Interviewer: The binder, a nanobody, covers a patch of helices and adjoining loops on a Bacillus phage ABA sandwich domain-containing protein.

The target sequence is: MKSSEVNKLIASTVLGYEVTEHFIVREGRRSGIPTYNNNLAHAWKVVEKMKDDYGFNFELSADSDHYLGYRCRFQLNEVNFSTTDEDPASAICIAALQAIKELRK

The starting nanobody is: EVQLQESGGGLVQAGGSLRLSCAASGRTKGIYAMGWFRQAPGKEREFVAEIKLARGRTYYADSVKGRFTISRDNAKNTVYLQMNSLKPEDTAVYYCAAKDIGNVNYRYWGQGTQVTVSS

The two are predicted to dock like this:
Amino acid sequence: MKSSEVNKLIASTVLGYEVTEHFIVREGRRSGIPTYNNNLAHAWKVVEKMKDDYGFNFELSADSDHYLGYRCRFQLNEVNFSTTDEDPASAICIAALQAIKELRK
Amino acid sequence: EVQLQESGGGLVQAGGSLRLSCAASGRTKGIYAMGWFRQAPGKEREFVAEIKLARGRTYYADSVKGRFTISRDNAKNTVYLQMNSLKPEDTAVYYCAAKDIGNVNYRYWGQGTQVTVSS
Repeated sequence: MKSSEVNKLIASTVLGYEVTEHFIVREGRRSGIPTYNNNLAHAWKVVEKMKDDYGFNFELSADSDHYLGYRCRFQLNEVNFSTTDEDPASAICIAALQAIKELRK
Repeated sequence: EVQLQESGGGLVQAGGSLRLSCAASGRTKGIYAMGWFRQAPGKEREFVAEIKLARGRTYYADSVKGRFTISRDNAKNTVYLQMNSLKPEDTAVYYCAAKDIGNVNYRYWGQGTQVTVSS
């Protein structure tokens, strides 16, 4: 999945914004879609939404036995998803998308 | 589906108090916020209060701040609106509403309960 598609899905399905091909639409105003999956400051807004609004437990760790990066885990009730990625922002975004997809099913 | 049932509406004198309840039933697992809206005759529906269910953070319209308190009982899937120092301008049908995860807009609505504040 391309990076821009991940960022659109984060904006629309996790954060709940109205999203066009190139913009978030809020209160009649358009803005660019943040690069959630490669900017940790933007990804942290995803963490805050998942944890503070939705109530997920959140873990982000790097295992010294695995040189390939960061593991992110979101857990709420029976939903428990984790993803590993070299980029911690990407790990956060993919795990969040998987958790929301499962919760909605 | 999620169903919302309001109760506790009625007639009350200005300066009085009233407590509304909203019980959620059905597939409530994905509901992360609940709130109250009101609509007076001839007016548009307006936001009154919201509570985020995980941490209990609350938000109020300026017109009710300091007089109304929203609270929750997650075990009962119920939210409450305590309305104090009521004014005739608080007269409206009060609607309970809920948001599910992944949506910024309220998707589920109750049928409403009438609150009438006499002067």

What does that surface offer?

Designer: The target has charged residues at Lys49, Lys51, Asp52, Asp53 and Arg104, hydrophobic ones at Tyr54, Ile100 and Leu103, and a loop around Gly16. Numbering is sequential along each chain, not an antibody scheme. All structures and binding outcomes here are predicted rather than measured.

Interviewer: Take Gly30→Leu/Asn103→Leu/Val104→Pro. Gly30, in CDR1, has no stable contact. In CDR3, Asn103 grazes target Gly16, Tyr54 and Arg104, and Val104 rests on Gly16.

Designer: Predicted affinity is higher, and this becomes the running best. Leu30 lies against target Leu103 and Arg104, the new CDR3 leucine also meets Arg104, and Pro104 keeps the Gly16 contact. Binder Tyr32 gains a hydrogen bond to target Lys49. Added hydrophobic contact may help, though no single replacement can take the credit.

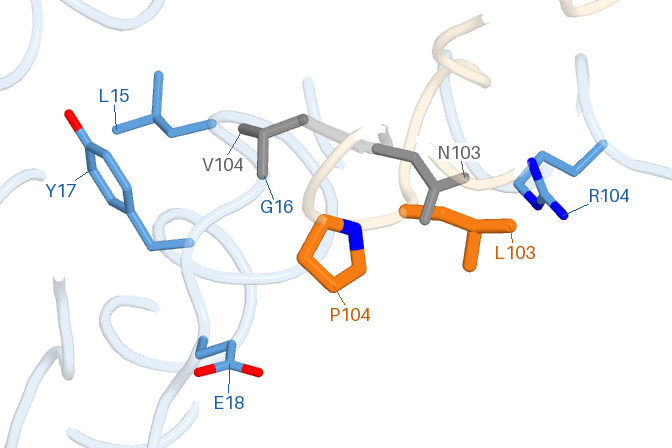
Val104→Pro and Asn103→Leu near target Gly16 and Arg104, with old side chains gray, new ones orange and target residues blue. Dashes in these pictures mark polar contacts in a single prediction; the text counts only contacts that most of the models share.

Interviewer: What about Lys29→Gln/Leu30→Tyr? Lys29 skims target Leu103 and Lys105, next to Leu30's contacts.

Designer: That mutant is far inferior by the score. Gln29 holds no contact. Tyr30 touches target Leu103 and hydrogen-bonds to its backbone, but gives up Arg104, which may be part of the cost.

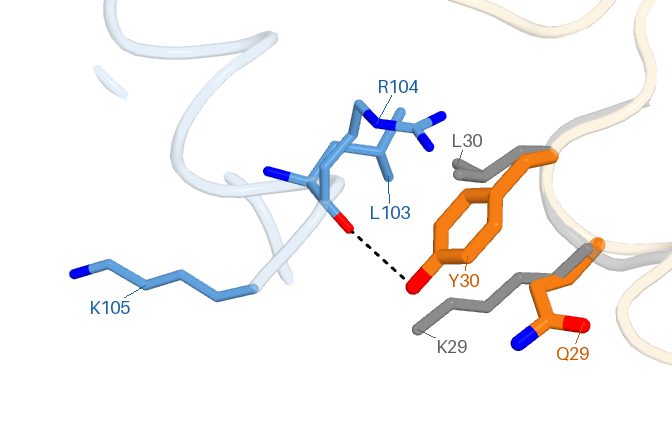
Leu30→Tyr and Lys29→Gln beside target Leu103, Arg104 and Lys105.

Interviewer: Consider Tyr32→Phe/Ala54→Asp/Leu103→Tyr. Tyr32 bonds to target Lys49 and leans on Asp53 and Tyr54. Ala54, in CDR2, brushes target Asp53 through Gly55, and binder Leu103 meets Arg104.

Designer: It is predicted to diminish binding sharply, and no reliable complex emerges. An aspartate near the target's Asp52 and Asp53 could be repelled, but the replacements can't be separated.

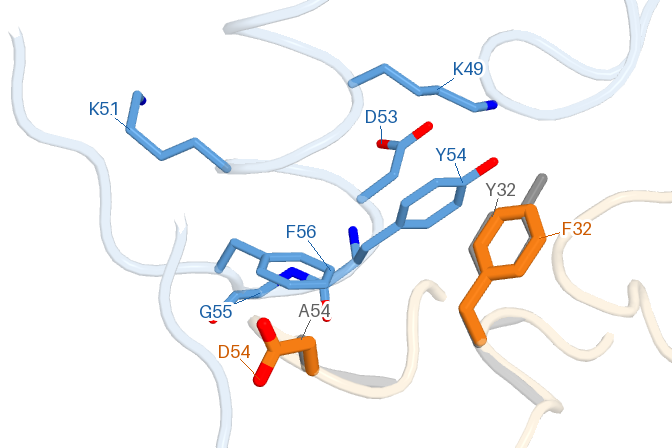
Tyr32→Phe and Ala54→Asp, overlaid on the earlier pose, near target Lys49, Asp53 and Tyr54.

Interviewer: And Lys52→Arg/Gly102→Asp? Lys52 forms a salt bridge with target Asp53, while Gly102 lightly touches target Ser12, Thr13 and Tyr54.

Designer: Predicted affinity is much lower, with the binder's placement uncertain. Arginine keeps the charge but is bulkier, and aspartate may crowd the space that glycine occupies.

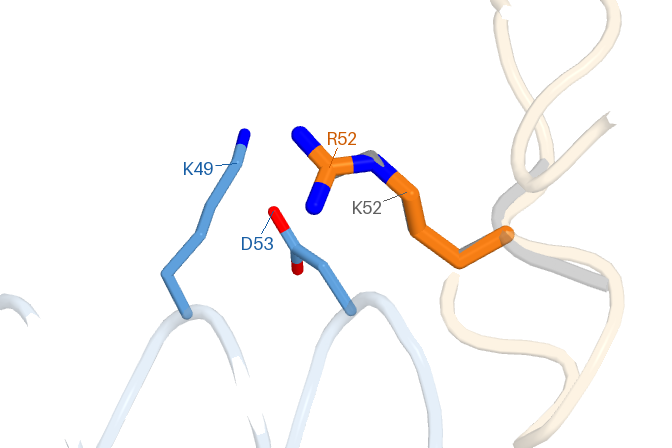
Lys52→Arg, overlaid on the earlier pose, beside target Lys49 and Asp53.

Interviewer: In CDR3, Asn105 just reaches target Gly16, and Arg107 has no lasting contact. What does Asn105→Gly/Arg107→Ala do?

Designer: It is expected to enhance affinity, so both replacements enter the running best. Gly105 makes a backbone-to-backbone hydrogen bond with target Gly16, and binder Tyr32 now also rests against Lys49. Glycine's flexibility may let the loops approach. Ala107 stays clear of the target, though an indirect effect is possible.

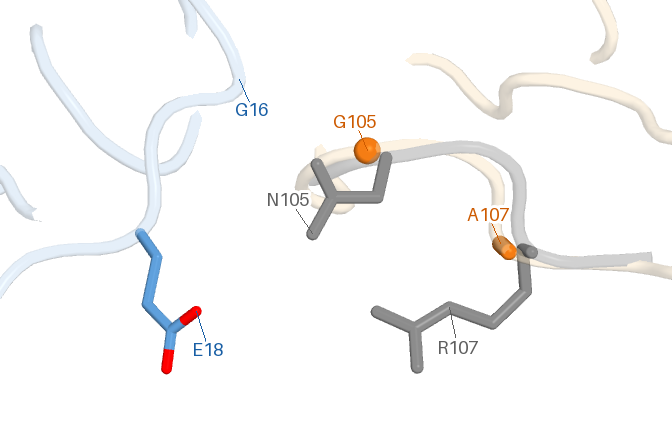
Asn105→Gly and Arg107→Ala with target Gly16 and Glu18.

Interviewer: Then Tyr32→Gly, at the residue spanning target Lys49, Asp53 and Tyr54?

Designer: By the score it is far inferior, and the predictions offer no dependable pose. This lone replacement removes both ring and hydroxyl, suggesting that the side chain anchors CDR1 to that helix.

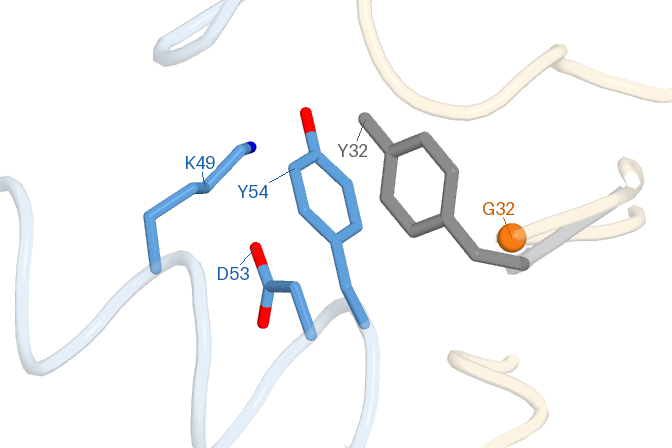
Tyr32→Gly beside target Lys49, Asp53 and Tyr54.

Interviewer: Binder Lys52 pairs with target Asp53, but now also sits near the like-charged Lys49. How does Lys52→Tyr fare?

Designer: Predicted affinity is lower. Tyrosine still lies against Asp53 but cannot make the salt bridge. That attraction seems to outweigh any repulsion from Lys49.

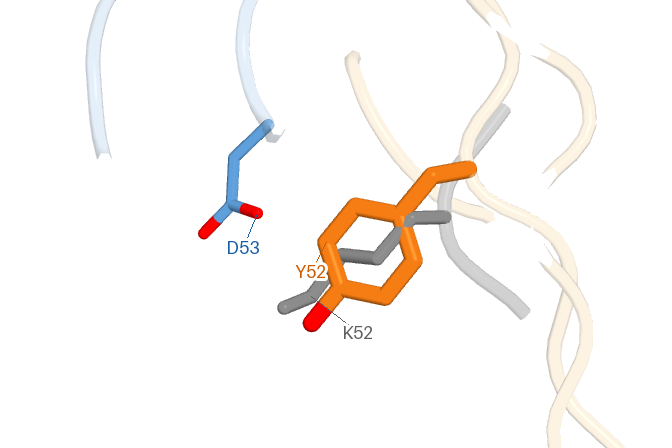
Lys52→Tyr against target Asp53.

Interviewer: What about Leu30→Tyr alone, where leucine covers target Leu103 and Arg104?

Designer: It is expected to reduce affinity. Tyr30 again touches target Leu103 and bonds to its backbone while losing Arg104. Binder Pro104 settles against Gly16, evidently without compensating. Leucine's compact, branched shape probably fits this spot better.

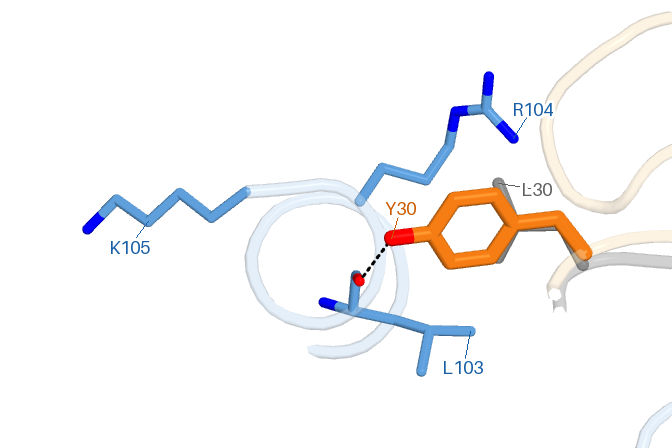
Leu30→Tyr near target Leu103, Arg104 and Lys105.

Interviewer: Take Leu30→Ile/Tyr32→Met/Ile101→Glu. Alongside those CDR1 contacts, Ile101 in CDR3 nestles against target Tyr54, Ile100 and Leu103, with a backbone hydrogen bond to Arg104.

Designer: This is predicted to diminish binding greatly, and the docking is unreliable. Burying glutamate among hydrophobic side chains would be costly, though losing the ring at binder position 32 or reshaping position 30 could also matter.

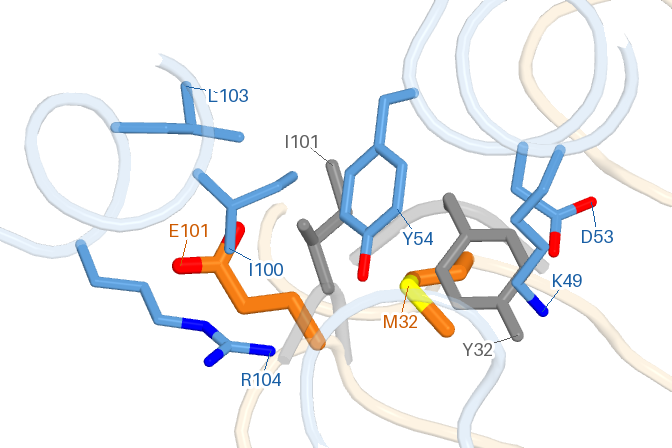
Ile101→Glu and Tyr32→Met near target Lys49, Asp53, Tyr54, Ile100 and Leu103.

Interviewer: And Tyr32→Phe/Ile101→Val/Leu103→Tyr? Tyr32 and Ile101 both touch target Tyr54, while binder Leu103 now only grazes Gly16 and Arg104.

Designer: Predicted affinity is about unchanged, and the running best stays. Phe32 keeps target Asp53 and Tyr54 but loses Lys49. Val101 keeps target Tyr54, Ile100 and the Arg104 bond but loses Leu103, and Tyr103 skims Gly16.

Elsewhere, binder Lys29 bonds to the backbone of target Lys105, and Lys52 is no longer near Lys49. Binder Asp100 loses a salt bridge to Arg104, and Gly105 its bond to Gly16. The ring at position 32 appears to matter more than its hydroxyl. Tolerance of Phe32 and Tyr103 also casts suspicion on Ala54→Asp earlier, although the background differs.

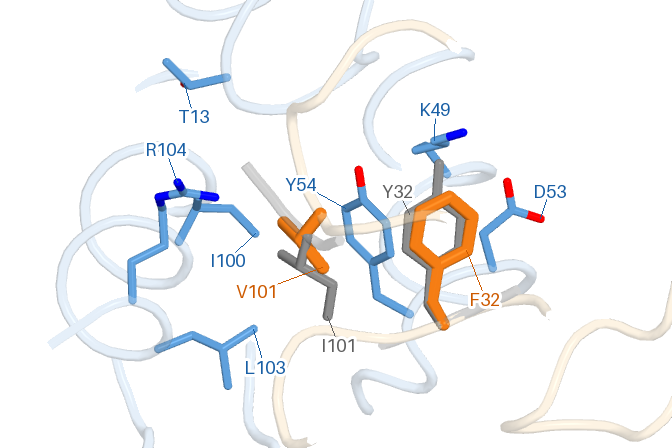
Ile101→Val and Tyr32→Phe near target Lys49, Asp53, Tyr54 and Ile100.

Interviewer: Consider Asp100→Gly/Ile101→Phe/Gly102→Asp. In the running best, Asp100 pairs with target Arg104, Ile101 fills the hydrophobic patch, and Gly102 brushes target Thr13 and nearby residues.

Designer: Affinity is expected to drop steeply. Phe101 retains isoleucine's contacts, but Gly100 loses the salt bridge and Asp102 only grazes Arg104. Binder Leu30 loses its contacts and Tyr32 its hydrogen bond, while Arg27 bonds to the backbone of target Lys105. Added bulk in CDR3 may be displacing CDR1.

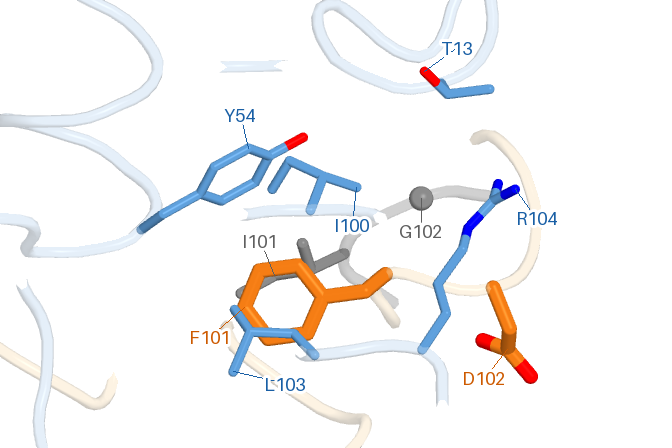
Ile101→Phe and Gly102→Asp among target Thr13, Tyr54, Ile100, Leu103 and Arg104.

Interviewer: What of Lys29→Arg/Leu30→Gly/Pro104→Val? Lys29 now has no regular partner, Leu30 covers target Leu103 and Arg104, and Pro104 skims target Gly16 through Glu18.

Designer: It is inferior by the score. Arg29 touches target Leu103 and bonds to its backbone, Val104 rests on Tyr17 and Glu18, and binder Arg27 bonds to the Lys105 backbone. But Gly30 contacts nothing steadily, and binder Tyr32 and Gly105 lose their hydrogen bonds. Those losses presumably outweigh the gains.

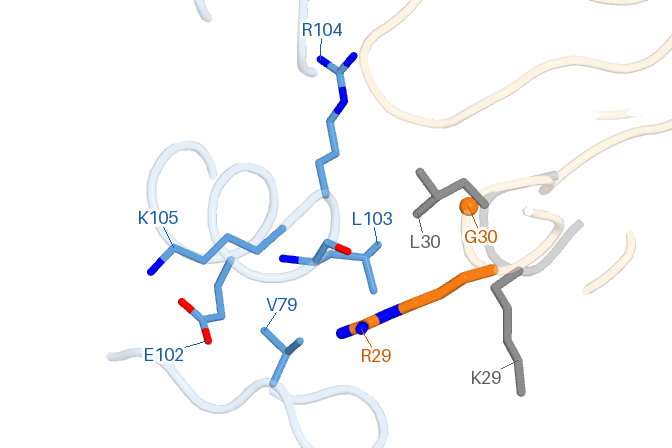
Lys29→Arg and Leu30→Gly near target Leu103, Arg104 and Lys105.

Interviewer: And Leu30→Gln, at that same contact with target Leu103 and Arg104?

Designer: That replacement is predicted to diminish binding. Gln30 bonds to the backbone of target Leu103 but no longer lies snugly against either residue. As with tyrosine, a hydrogen bond seems a poor trade for leucine's fit.

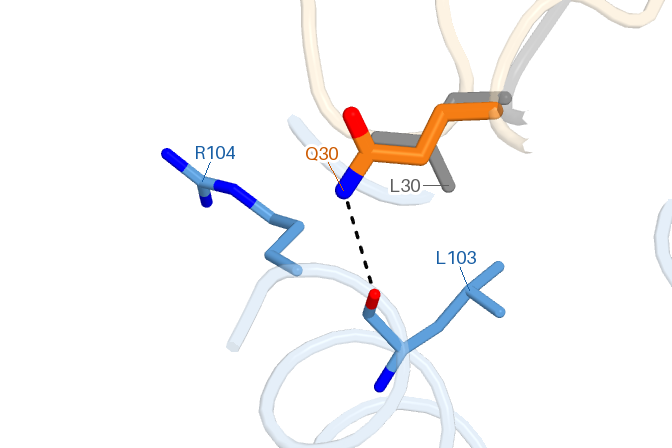
Leu30→Gln beside target Leu103 and Arg104.

Interviewer: Take Leu30→Tyr/Tyr32→Ile/Arg55→Thr. Besides the two CDR1 contacts, this involves CDR2's Arg55, which forms a salt bridge with target Asp52 near the like-charged Lys51.

Designer: Predicted affinity is far lower, and no convincing arrangement is found. Tyr30 is unfavorable by itself, and removing both the ring and the salt bridge probably adds to the loss.

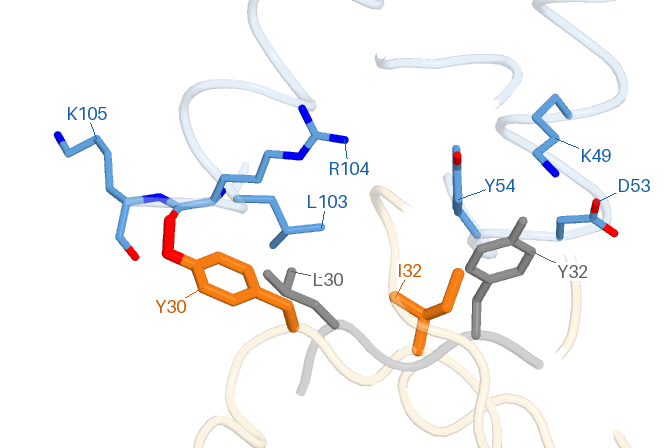
Leu30→Tyr and Tyr32→Ile near target Lys49, Asp53, Tyr54, Leu103 and Arg104.

Interviewer: How about Ala54→Leu/Gly102→Gln/Gly105→Glu? Ala54 brushes target Asp52 through Gly55, Gly102 sits by Thr13, and Gly105 bonds to Gly16.

Designer: The mutant is markedly inferior by the score, with no trustworthy pose. Either glycine may need to stay small for its backbone to approach the target. Leucine's share is unknown.

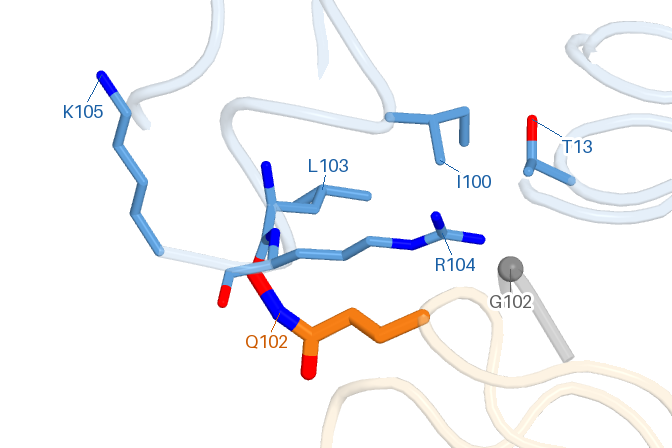
Gly102→Gln near target Thr13, Ile100 and Arg104.

Interviewer: Then Ala54→Arg alone, where alanine makes only glancing contact with target Asp52 through Gly55?

Designer: It is predicted to boost binding and joins the running best. Arg54 hydrogen-bonds to the backbones of target Lys51 and Asp52 and lies against Gly55. Carbonyl oxygens at a helix's end are often free to accept hydrogen bonds, which likely suits arginine's long, positive side chain.

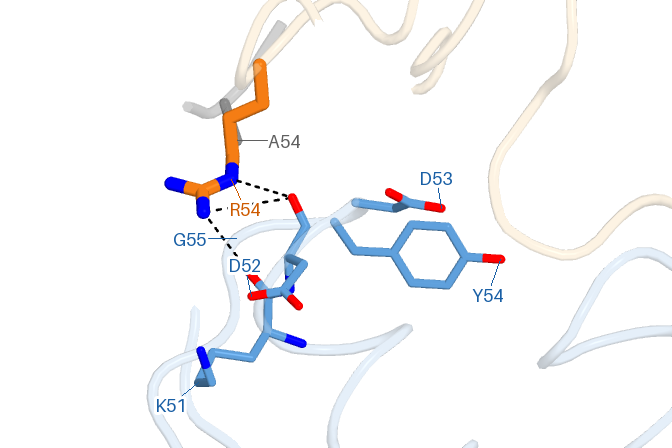
Ala54→Arg beside target Lys51, Asp52 and Gly55.

Interviewer: And Arg54→Ser, at the residue making those backbone bonds?

Designer: Expect reduced affinity. Ser54 only grazes target Asp52, Asp53 and Gly55, and the bonds are gone. Like alanine, it is probably too short.

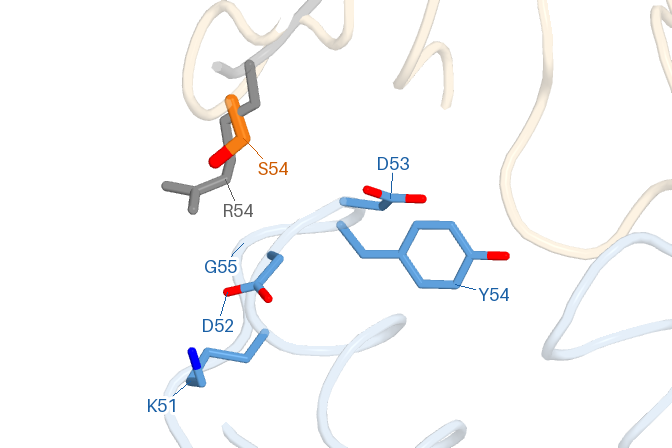
Arg54→Ser near target Lys51, Asp52, Asp53 and Gly55.

Interviewer: Which design comes out best overall?

Designer: The one carrying Gly30→Leu/Ala54→Arg/Asn103→Leu/Val104→Pro/Asn105→Gly/Arg107→Ala. It is far superior to the start by the score, and its interface is predicted with confidence.

Its sequence is: EVQLQESGGGLVQAGGSLRLSCAASGRTKLIYAMGWFRQAPGKEREFVAEIKLRRGRTYYADSVKGRFTISRDNAKNTVYLQMNSLKPEDTAVYYCAAKDIGLPGYAYWGQGTQVTVSS

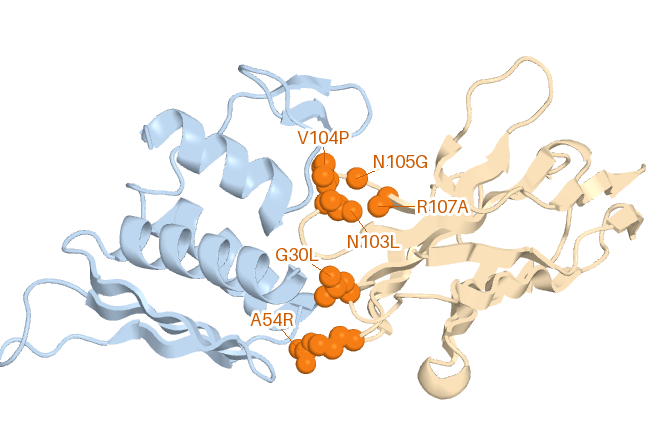
The final complex, with the target pale blue, the binder pale orange and side chains that differ from the start as orange spheres.

Interviewer: So what does this target want from a binder?

Designer: The predictions favor hydrophobic contacts bordered by positive charges. Leucine at binder position 30 covers target Leu103 and Arg104, and an aromatic ring at 32 lies against Asp53 and Tyr54. An aliphatic residue at 101 meets target Tyr54 and Ile100. In CDR2, Lys52 and Arg55 pair with target Asp53 and Asp52, while Arg54 reaches the backbone at the helix end.

Single replacements support positions 30, 32, 52 and 54, and the rest is less certain. In the final model, binder Gly102 and Gly105 make backbone bonds to target Thr13 and Gly16. Binder Asp100 and Leu103 engage Arg104, and Pro104 rests on Glu18.

The predictions disfavor trading Leu30's fit for a hydrogen bond, stripping the ring from position 32, removing the charge at 52 or shortening Arg54. More tentatively, they argue against acidic residues at 54 or 101 and against any side chain at 102.